# Nanobody design against 3-oxoacyl-[acyl-carrier protein] reductase

The target is 3-oxoacyl-[acyl-carrier protein] reductase from Alphaproteobacteria.

Target sequence: MALTHASAAPLTPFEAVGATITMHRADIRKPEDVAGVFDTVAASHGRAPDCVVANAGINVPPGPMASFPDERFRDLVEVNIVGAFNVLKAAAANVADGGTIIGLTTSLVRVAAPGLGPYSATKAAVECLLRSMSKELAGRKVRVNGVAPGPVDTDLFRSGKDEAAIQRSAAMNPFNRVGAPQEVAEVVSFLASDKASWVHGQIVQPNGGLV

Starting nanobody, numbered sequentially along the chain: QVQLVESGGGLVQAGGSLRLSCAASGNIYGLNSVGWYRQTPGSQRELVATIARIGPGRAGNTNYVDSVKGRFTISGDNAKNTVYLQMSSLKPEDTAVYYCNLLQLGMDGLPDEEYWGQGTQVTVSS

A model of the two together, with the target as the first chain:
């Protein structure tokens, strides 16, 4: 499992029988840094990874399309599109035959909220890459899927908020609560497991019915 | 950069009704929540009711503090960018300054921005 540059959201480790989970920081805009992560994994384990989780990106302040700052959008593209491309390219080259690749995106792709278009577009690009890769890697029996969470109750989500603000965020979805990190981690664990042998090329949205 | 203007307060007899309005203007983006708070002198502001706003024409859940459930209703008119608090069966205990609050929410955990109106007085006489 690779944890990318600028990600502040901690993922709860998940368990799978026979799995080794490692987390790495890299500047994913730099292909050589991404290659270095996979080289380290190969050296440490003596074999190709059987599951790669790509969880990388930045967010920026929202804004209207008509006046969205050019440099802010270019920053999004460099990390969220170019960076994700670098990670997925390396994952496709390095994952073991019969393995799996999981990309984390966002339910915001489908929420279509005003002011979030530039960010959401970069995550939609990742979903497109994942779906295309799924067709290419099927011959190696590598499953490729995406996970597009809604809001998750993490230390970062809670930062600067009191309980009233947290509840107001929770009210966005029908269950009137924010998802737990383990609820997303269980979806990732399922997709990484043999129980998901017929789940391929899908974007799964653990979002409590937000969309 | 967001401005909130409350209106509709005033003096009313116990058992009566008032409708408060919160007109919002400025750069309102993303997912947001509009809330009504109230405050009496010497006390902290108390959250009364909230409405989640997912985008134009889409609303999430509403929530209320127990003391107003069944008496107050929060609703929105996204075309006017206005949120209402319909207050019925008013009690002297509801006497307070009522403040509109807008919370802009980041779903990725980025810092949220919070805005307050100037407040409108509600006085319920016995």
């Amino acid at each position: 499992m690779a944890l990318t540059h600028a990600s502040a959201a901690p993922l709860t480790p998940f368990e799978a029988v026979g799995a080794t989970i490692t987390m790495h920081r890299a500047d994913i805009r730099k292909p050589e840094d991404v290659a270095g992560v996979f080289d380290t994994v190969a050296a440490s384990h003596g074999r190709a990874p059987d599951c790669v989780v790509a969880n990388a990106g930045i967010n920026v302040p929202p804004g209207p399309m008509a006046s969205f700052p050019d440099e802010r959008f270019r920053d999004l593209v460099e990390v969220n599109i170019v960076g994700a491309f670098n990670v997925l390219k390396a994952a496709a080259a390095n994952v073991a035959d019969g393995g799996t690749i999981i990309g984390l995106t966002t339910s915001l792709v489908r929420v279509a909220a005003p002011g979030l278009g530039p960010y959401s577009a970069t995550k939609a690009a990742v979903e497109c890459l994942l779906r295309s890769m799924s067709k290419e890697l099927a011959g190696r029996k590598v499953r490729v899927n995406g996970v597009a969470p809604g809001p998750v109750d993490t230390d970062l989500f809670r930062s600067g908020k009191d309980e009233a603000a947290i509840q107001r965020s929770a009210a966005m979805n029908p269950f009137n609560r924010v998802g737990a990190p383990q609820e997303v981690a269980e979806v990732v664990s399922f997709l990484a497991s043999d129980k998901a042998s017929w789940v391929h090329g899908q974007i799964v949205q653990p979002n409590g019915g937000l969309v | 950069q967001v401005q909130l203007v409350e209106s509709g307060g005033g003096l009313v007899q116990a058992g009566g009704s008032l409708r408060l309005s919160c007109a919002a203007s400025g750069n309102i983006y993303g997912l947001n929540s509009v809330g009504w708070y109230r405050q009496t002198p010497g006390s902290q502001r108390e959250l009364v009711a909230t409405i989640a706003r997912i985008g134009p024409g889409r609303a999430g859940n509403t929530n209320y503090v127990d003391s107003v459930k069944g008496r107050f209703t929060i609703s929105g008119d996204n075309a006017k960018n206005t949120v209402y608090l319909q207050m019925s069966s008013l009690k002297p205990e509801d006497t307070a300054v009522y403040y509109c609050n807008l919370l802009q929410l980041g779903m990725d955990g980025l810092p949220d921005e919070e805005y307050w109106g100037q407040g409108t007085q509600v006085t319920v006489s016995s």

All structures and binding changes described here are computed predictions, not experimental observations.

## 1. Candidate L31→S

The first mutation, L31→S, replaces a leucine in the binder's CDR1 that packs against M172, in a target helix. The result is a predicted loss, and the starting design stands. No reliable bound arrangement emerges for the variant. A small, polar serine probably cannot supply the hydrophobic contact that leucine makes.

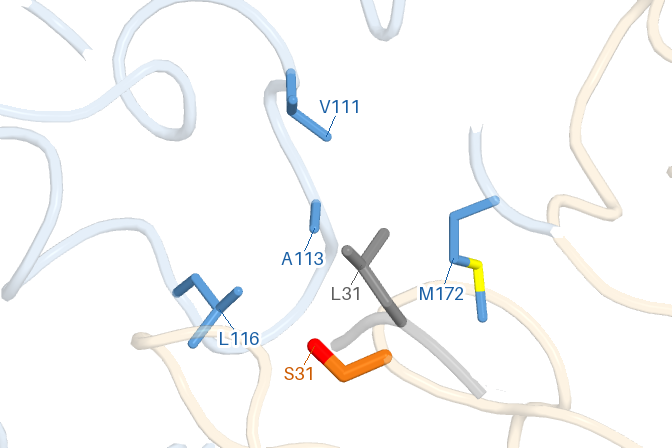
L31→S laid onto the earlier design's pose near target V111, A113, L116 and M172, with the old side chain gray, the new one orange and target residues blue. In every panel, a dashed line is a polar contact in that particular model; a bond that most other predictions lack is treated as absent in the text.

## 2. Candidate G106→S

G106, in the binder's CDR3, has no consistent contact with the target. G106→S brings a large predicted gain and is carried forward. Serine makes no lasting contact either, but the backbone of neighboring M107 now hydrogen-bonds to target N59, while binder D108 loses its bond to N59 and binder R58 its bond to the target L210 backbone. The benefit may be indirect, since replacing glycine restricts the shapes a loop can adopt.

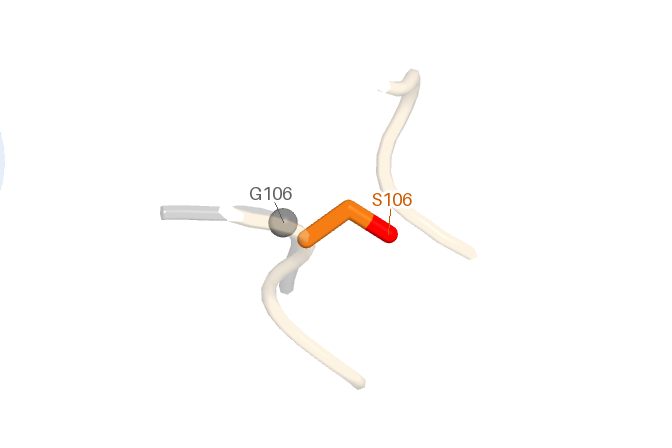
G106→S, with no target residue close enough to be drawn.

## 3. Candidate M107→W

Besides its backbone bond to N59, binder M107 lies against target L108, G150 and P151. M107→W is expected to hurt and is dropped. Tryptophan keeps only the L108 contact, and binder D108 loses a hydrogen bond to target Y119, although binder R58 regains its bond to L210. A rigid indole seems less able than a flexible methionine to follow this surface.

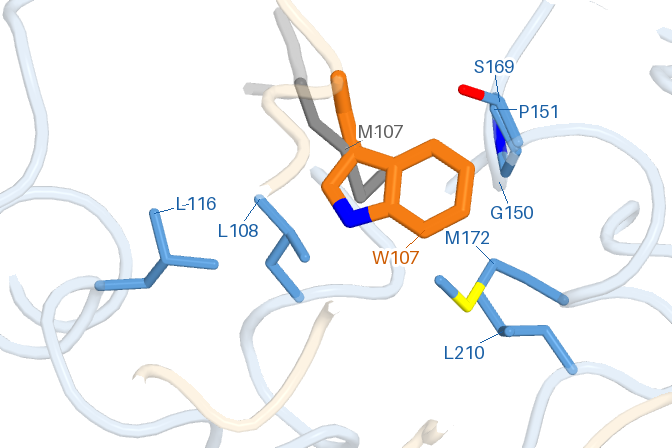
M107→W among target L108, L116, G150, P151, S169, M172 and L210.

## 4. Candidate R53→I

R53, in the binder's CDR2, only grazes target M172. With R53→I, predicted binding is essentially unchanged, and the best design so far keeps its arginine. Isoleucine is just as marginal a neighbor of M172, which suggests that neither charge nor length matters much here.

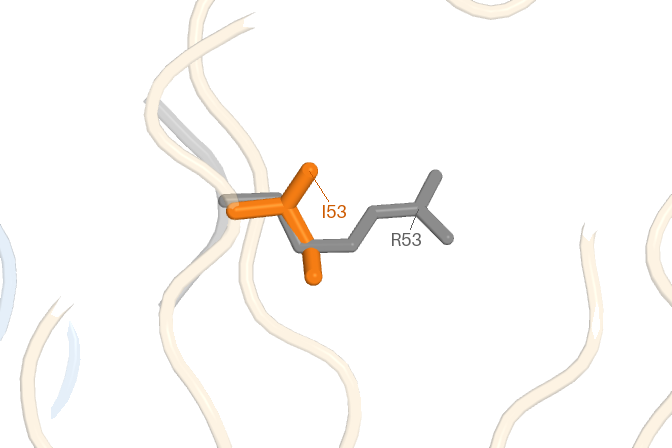
R53→I, with no target residue near enough to be shown.

## 5. Candidate L110→A

L110→A shortens a binder CDR3 side chain that rests on the target loop residues N59 and V60. The mutation is expected to help and joins the best design so far. Alanine contacts target F157 instead. Binder M107 gives up P151 and its backbone bond to N59 but gains packing with target P62, L116 and Y119, while binder D108 loses its bond to Y119. The smaller residue probably lets CDR3 settle differently, seating the methionine more fully.

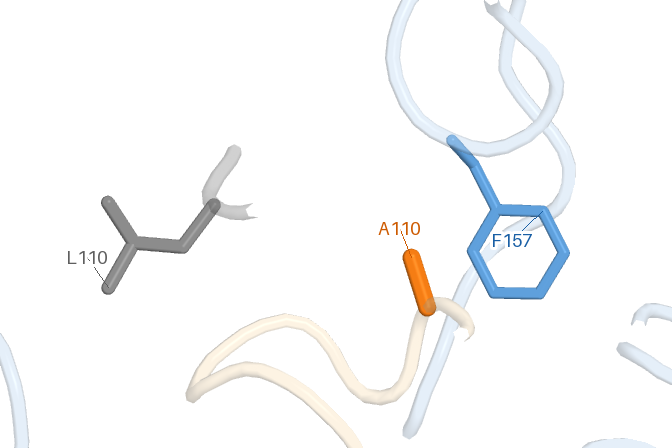
L110→A beside target F157, with the old binder laid onto the new pose.

## 6. Candidate L31→I

L31→I exchanges the binder leucine that contacts target M172 for its isomer. A large predicted loss follows, so leucine stays. Isoleucine touches both V111 and M172 of the target, while binder M107 loses target P62. These contacts hardly explain so large an effect. Branching next to the backbone may fit poorly here, in which case shape matters as well as hydrophobicity.

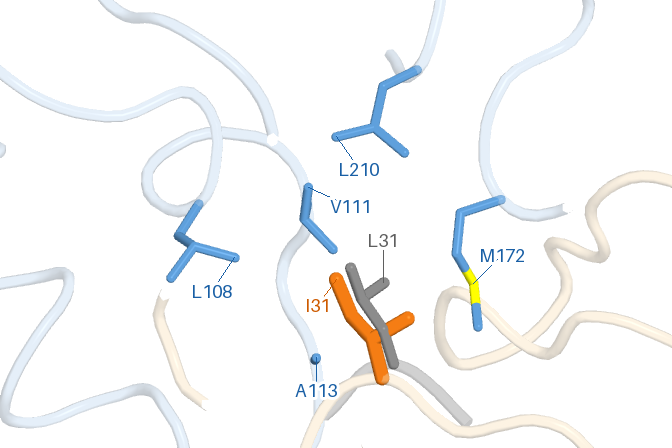
L31→I near target L108, V111, A113, M172 and L210.

## 7. Candidate R53→I with I54→F

This candidate combines R53→I and I54→F in CDR2, where binder R53 grazes target M172 and I54 packs against M172 and L210. The pair yields a predicted gain, and both mutations are kept. I53 remains peripheral, whereas F54 retains the isoleucine's partners and adds target V111. Since R53→I alone was neutral in an earlier design, the likelier source is the phenylalanine, whose ring spans more of this hydrophobic patch.

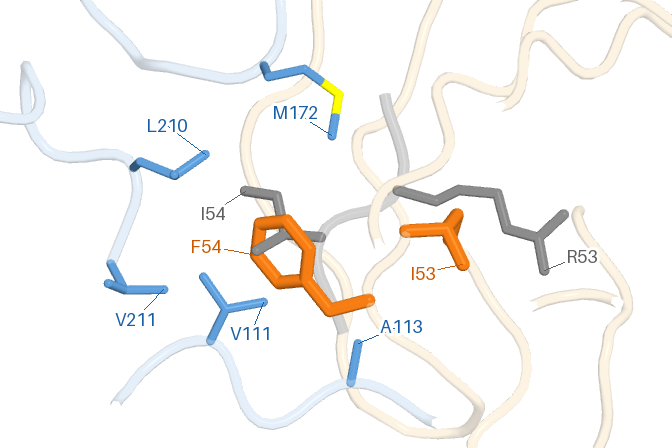
I54→F and R53→I, with target V111, A113, M172, L210 and V211.

## 8. Candidate A110→L

A110→L restores the original leucine where the binder's alanine now touches target F157. This is expected to hurt greatly, and alanine is retained. Leucine returns to target N59 and V60. Binder D108 loses the hydrogen bond it currently makes to N59, and binder P111 loses both its packing and its backbone bond with target K161. Together with candidate 5, this suggests that a small residue at 110 allows the surrounding loop to lie against the target.

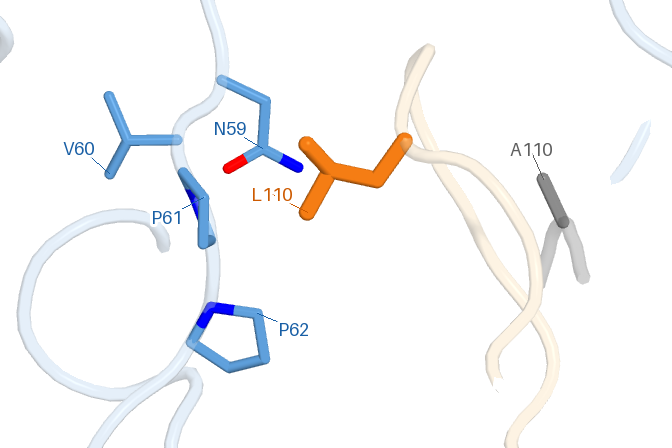
A110→L near target N59, V60, P61 and P62, with the old binder laid onto the new pose.

## 9. Candidate L105→F

Binder L105, in CDR3, sits against S169 and M172 on a target helix. L105→F produces a large predicted loss and is discarded. The ring keeps both partners and reaches target R168, but binder S33 no longer packs on that arginine, and binder Y29 loses target G63. The extra bulk may displace CDR1, costing more than the added contact is worth.

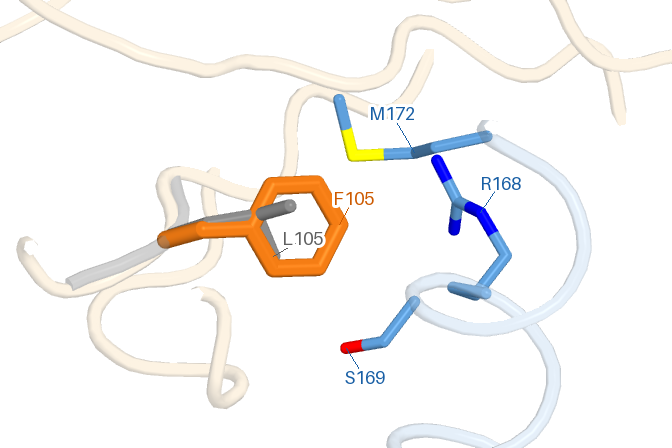
L105→F against target R168, S169 and M172.

## 10. Candidate T50→Y

T50→Y enlarges a binder CDR2 residue that packs against target R168. The mutation is expected to hurt substantially, so threonine remains. Tyrosine contacts target Q167, R168 and A171. Binder L47 and N101 also make new contacts with R168, and binder N61 shifts its packing from target N173 to A171, while binder L31 loses target V111. The ring plausibly alters how the nanobody sits on the helix, at the expense of the hydrophobic patch.

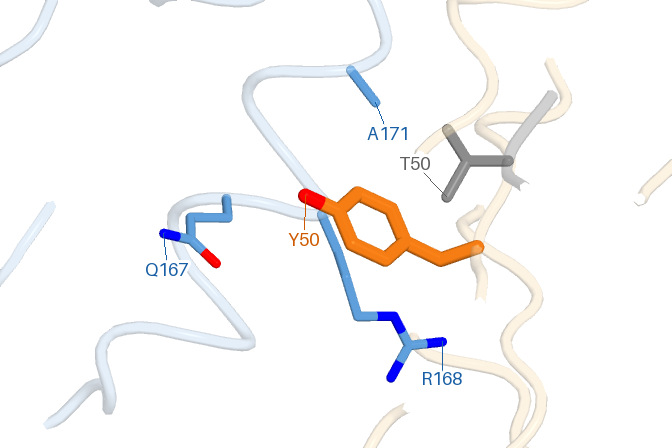
T50→Y beside target Q167, R168 and A171.

## 11. Candidate R58→Q

In the best design so far, CDR2 residue R58 hydrogen-bonds to the backbone of target V111 and A112. R58→Q makes no appreciable difference to predicted binding and is not adopted. Glutamine only brushes target V111, A112 and A113. The arginine's bonds therefore seem to add little, perhaps because water can satisfy the same groups.

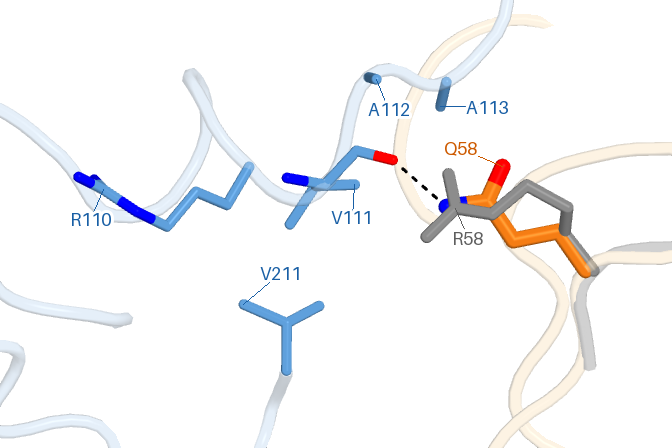
R58→Q near target R110, V111, A112, A113 and V211.

## 12. Candidate G109→I

Binder G109, in CDR3, forms a backbone hydrogen bond with target S169. For G109→I the outcome is a large predicted loss, and glycine stays. The variant has no dependable modelled pose, so its contacts cannot be read. A branched side chain may lack room where the backbone comes this close to the target, or the loop may need a conformation that favors glycine.

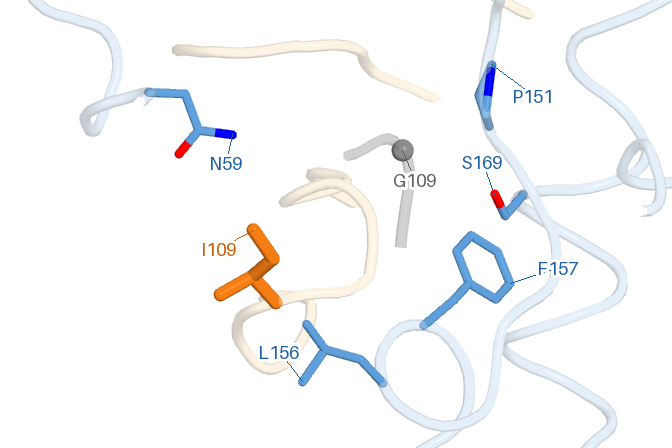
G109→I laid onto the earlier design's pose, with target N59, P151, L156, F157 and S169.

## 13. Candidate F54→M

F54→M substitutes a flexible chain for the binder ring that covers target V111, M172 and L210. Predicted binding holds roughly level, and phenylalanine is kept. Methionine packs only against V111, so the contacts alone do not account for the tie. A long hydrophobic side chain that reaches V111 may be sufficient, with no need for aromaticity.

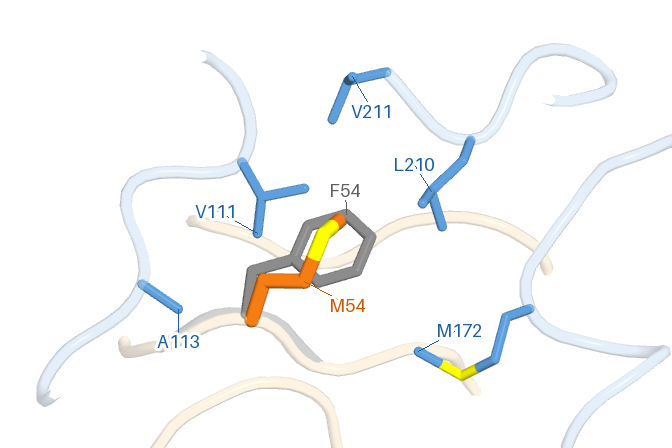
F54→M with target V111, A113, M172, L210 and V211.

## 14. Candidate L103→Y

The binder's CDR3 residue L103 lies against target R168. L103→Y is expected to hurt severely and is set aside. No trustworthy complex is obtained for this variant. As with binder positions 50 and 105, the space next to this target helix may be too tight for an aromatic ring.

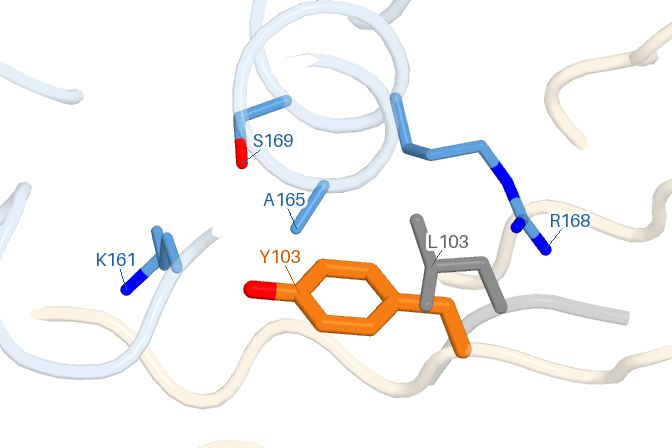
L103→Y near target K161, A165, R168 and S169.

## 15. Candidate F54→A

F54→A removes the binder's ring from target V111, M172 and L210, leaving a methyl group. This gives a predicted loss, and F54 stays. Alanine makes only glancing contact with target V111, A113 and M172, and binder R58 loses its bond to the V111 backbone. Across the residues tried at 54, reach seems to matter: phenylalanine and methionine pack on V111, while the shorter isoleucine and alanine do not.

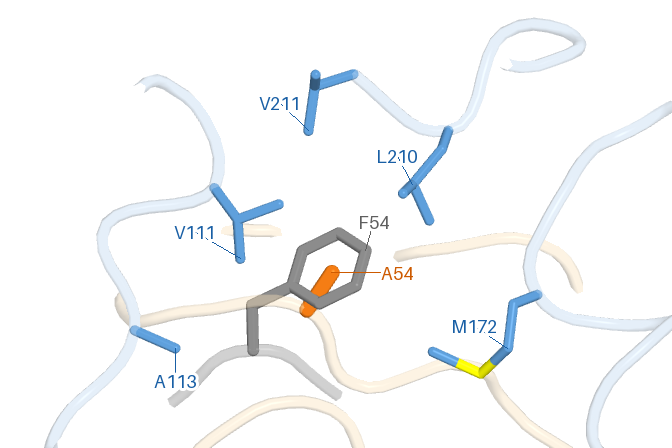
F54→A facing target V111, A113, M172, L210 and V211.

## 16. Candidate I28→H with R58→P

I28→H alters a binder CDR1 residue that skims target P114, and R58→P replaces the arginine bonded to the backbone of target V111 and A112. Together they cause a large predicted loss, and neither is kept. Neither new residue holds a stable contact. Binder P56 gains target P114, but binder Y29 loses target G63 and binder L31 loses target M172.

The two mutations cannot be separated. Because glutamine was tolerated at 58, the missing hydrogen bonds are an unlikely explanation. Proline may distort CDR2, histidine may disturb CDR1, or both.

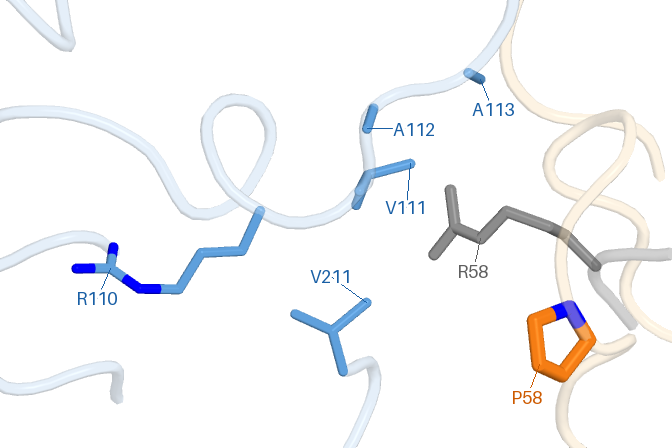
R58→P near target R110, V111, A112, A113 and V211.

## 17. Candidate L31→M

Binder L31 now packs against target L108, V111 and M172. L31→M delivers a predicted gain and becomes part of the best design so far. Methionine keeps L108 and V111 and exchanges M172 for L210. Its unbranched chain can probably extend further into this hydrophobic site, with a reach that serine lacks and a flexibility that isoleucine lacks.

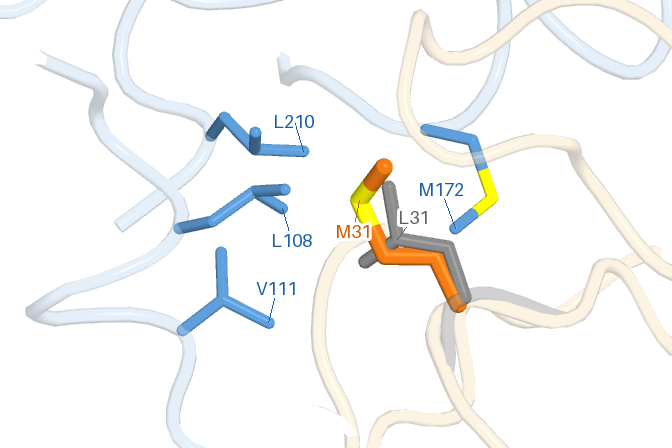
L31→M among target L108, V111, M172 and L210.

## 18. Candidate M31→F

M31→F puts an aromatic ring in place of the binder methionine that contacts target L108, V111 and L210. The mutation is expected to hurt greatly, and methionine is retained. The variant cannot be placed on the target with confidence. Taken with serine, isoleucine and leucine, this suggests a narrow site that rewards a slender hydrophobic chain and has no room for a ring.

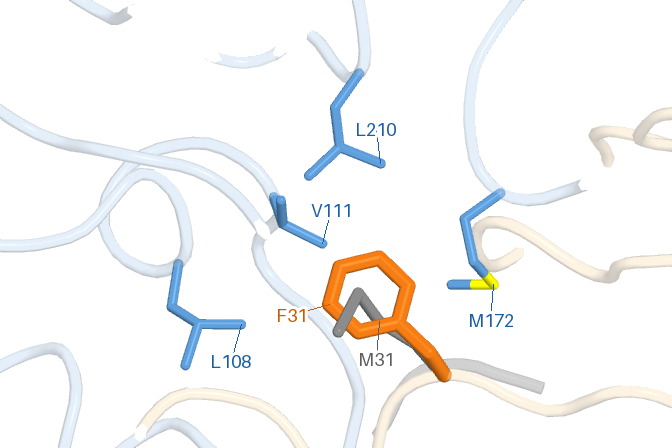
M31→F with target L108, V111, M172 and L210.

## The final design

The best design overall is candidate 17, which carries L31→M, R53→I, I54→F, G106→S and L110→A. It shows a large predicted gain over the starting nanobody, and its interface is modelled with confidence.

Final sequence: QVQLVESGGGLVQAGGSLRLSCAASGNIYGMNSVGWYRQTPGSQRELVATIAIFGPGRAGNTNYVDSVKGRFTISGDNAKNTVYLQMSSLKPEDTAVYYCNLLQLSMDGAPDEEYWGQGTQVTVSS

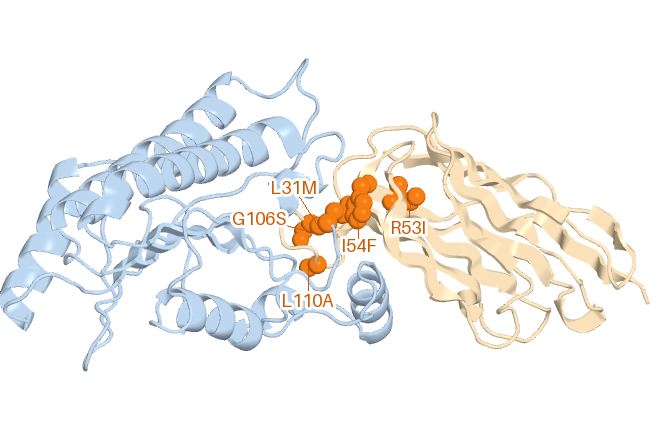
The final complex, with the target pale blue, the binder pale orange and the side chains that differ from the start as orange spheres.

## What the target wants from a binder

The predictions favor well-fitted hydrophobic side chains on the patch formed by target L108, V111, M172 and L210. Binder position 31 does best with methionine, and serine, isoleucine and phenylalanine are all disfavored. Position 54 favors a large hydrophobic residue, either phenylalanine or methionine.

Along the target helix bearing R168, S169 and M172, the predictions favor moderate size. Binder T50, L103 and L105 pack here, and each aromatic replacement tried is expected to hurt greatly. Binder S33, Y37 and N101 hydrogen-bond to R168, while N61 and N63 bond to target N176. In CDR1, Y29 and G30 engage the target loops around P62 and P114. These polar and loop contacts were not directly tested.

In CDR3, the predictions favor serine over glycine at 106, methionine over tryptophan at 107, glycine over isoleucine at 109 and alanine over leucine at 110. This combination appears to seat M107 against target N59, P62, L108, L116 and Y119. Binder positions 53 and 58 look more tolerant, although proline at 58 together with histidine at 28 is best avoided. Added bulk is predicted to pay only where there seems to be room for it, and extra contacts alone are a poor guide to predicted binding.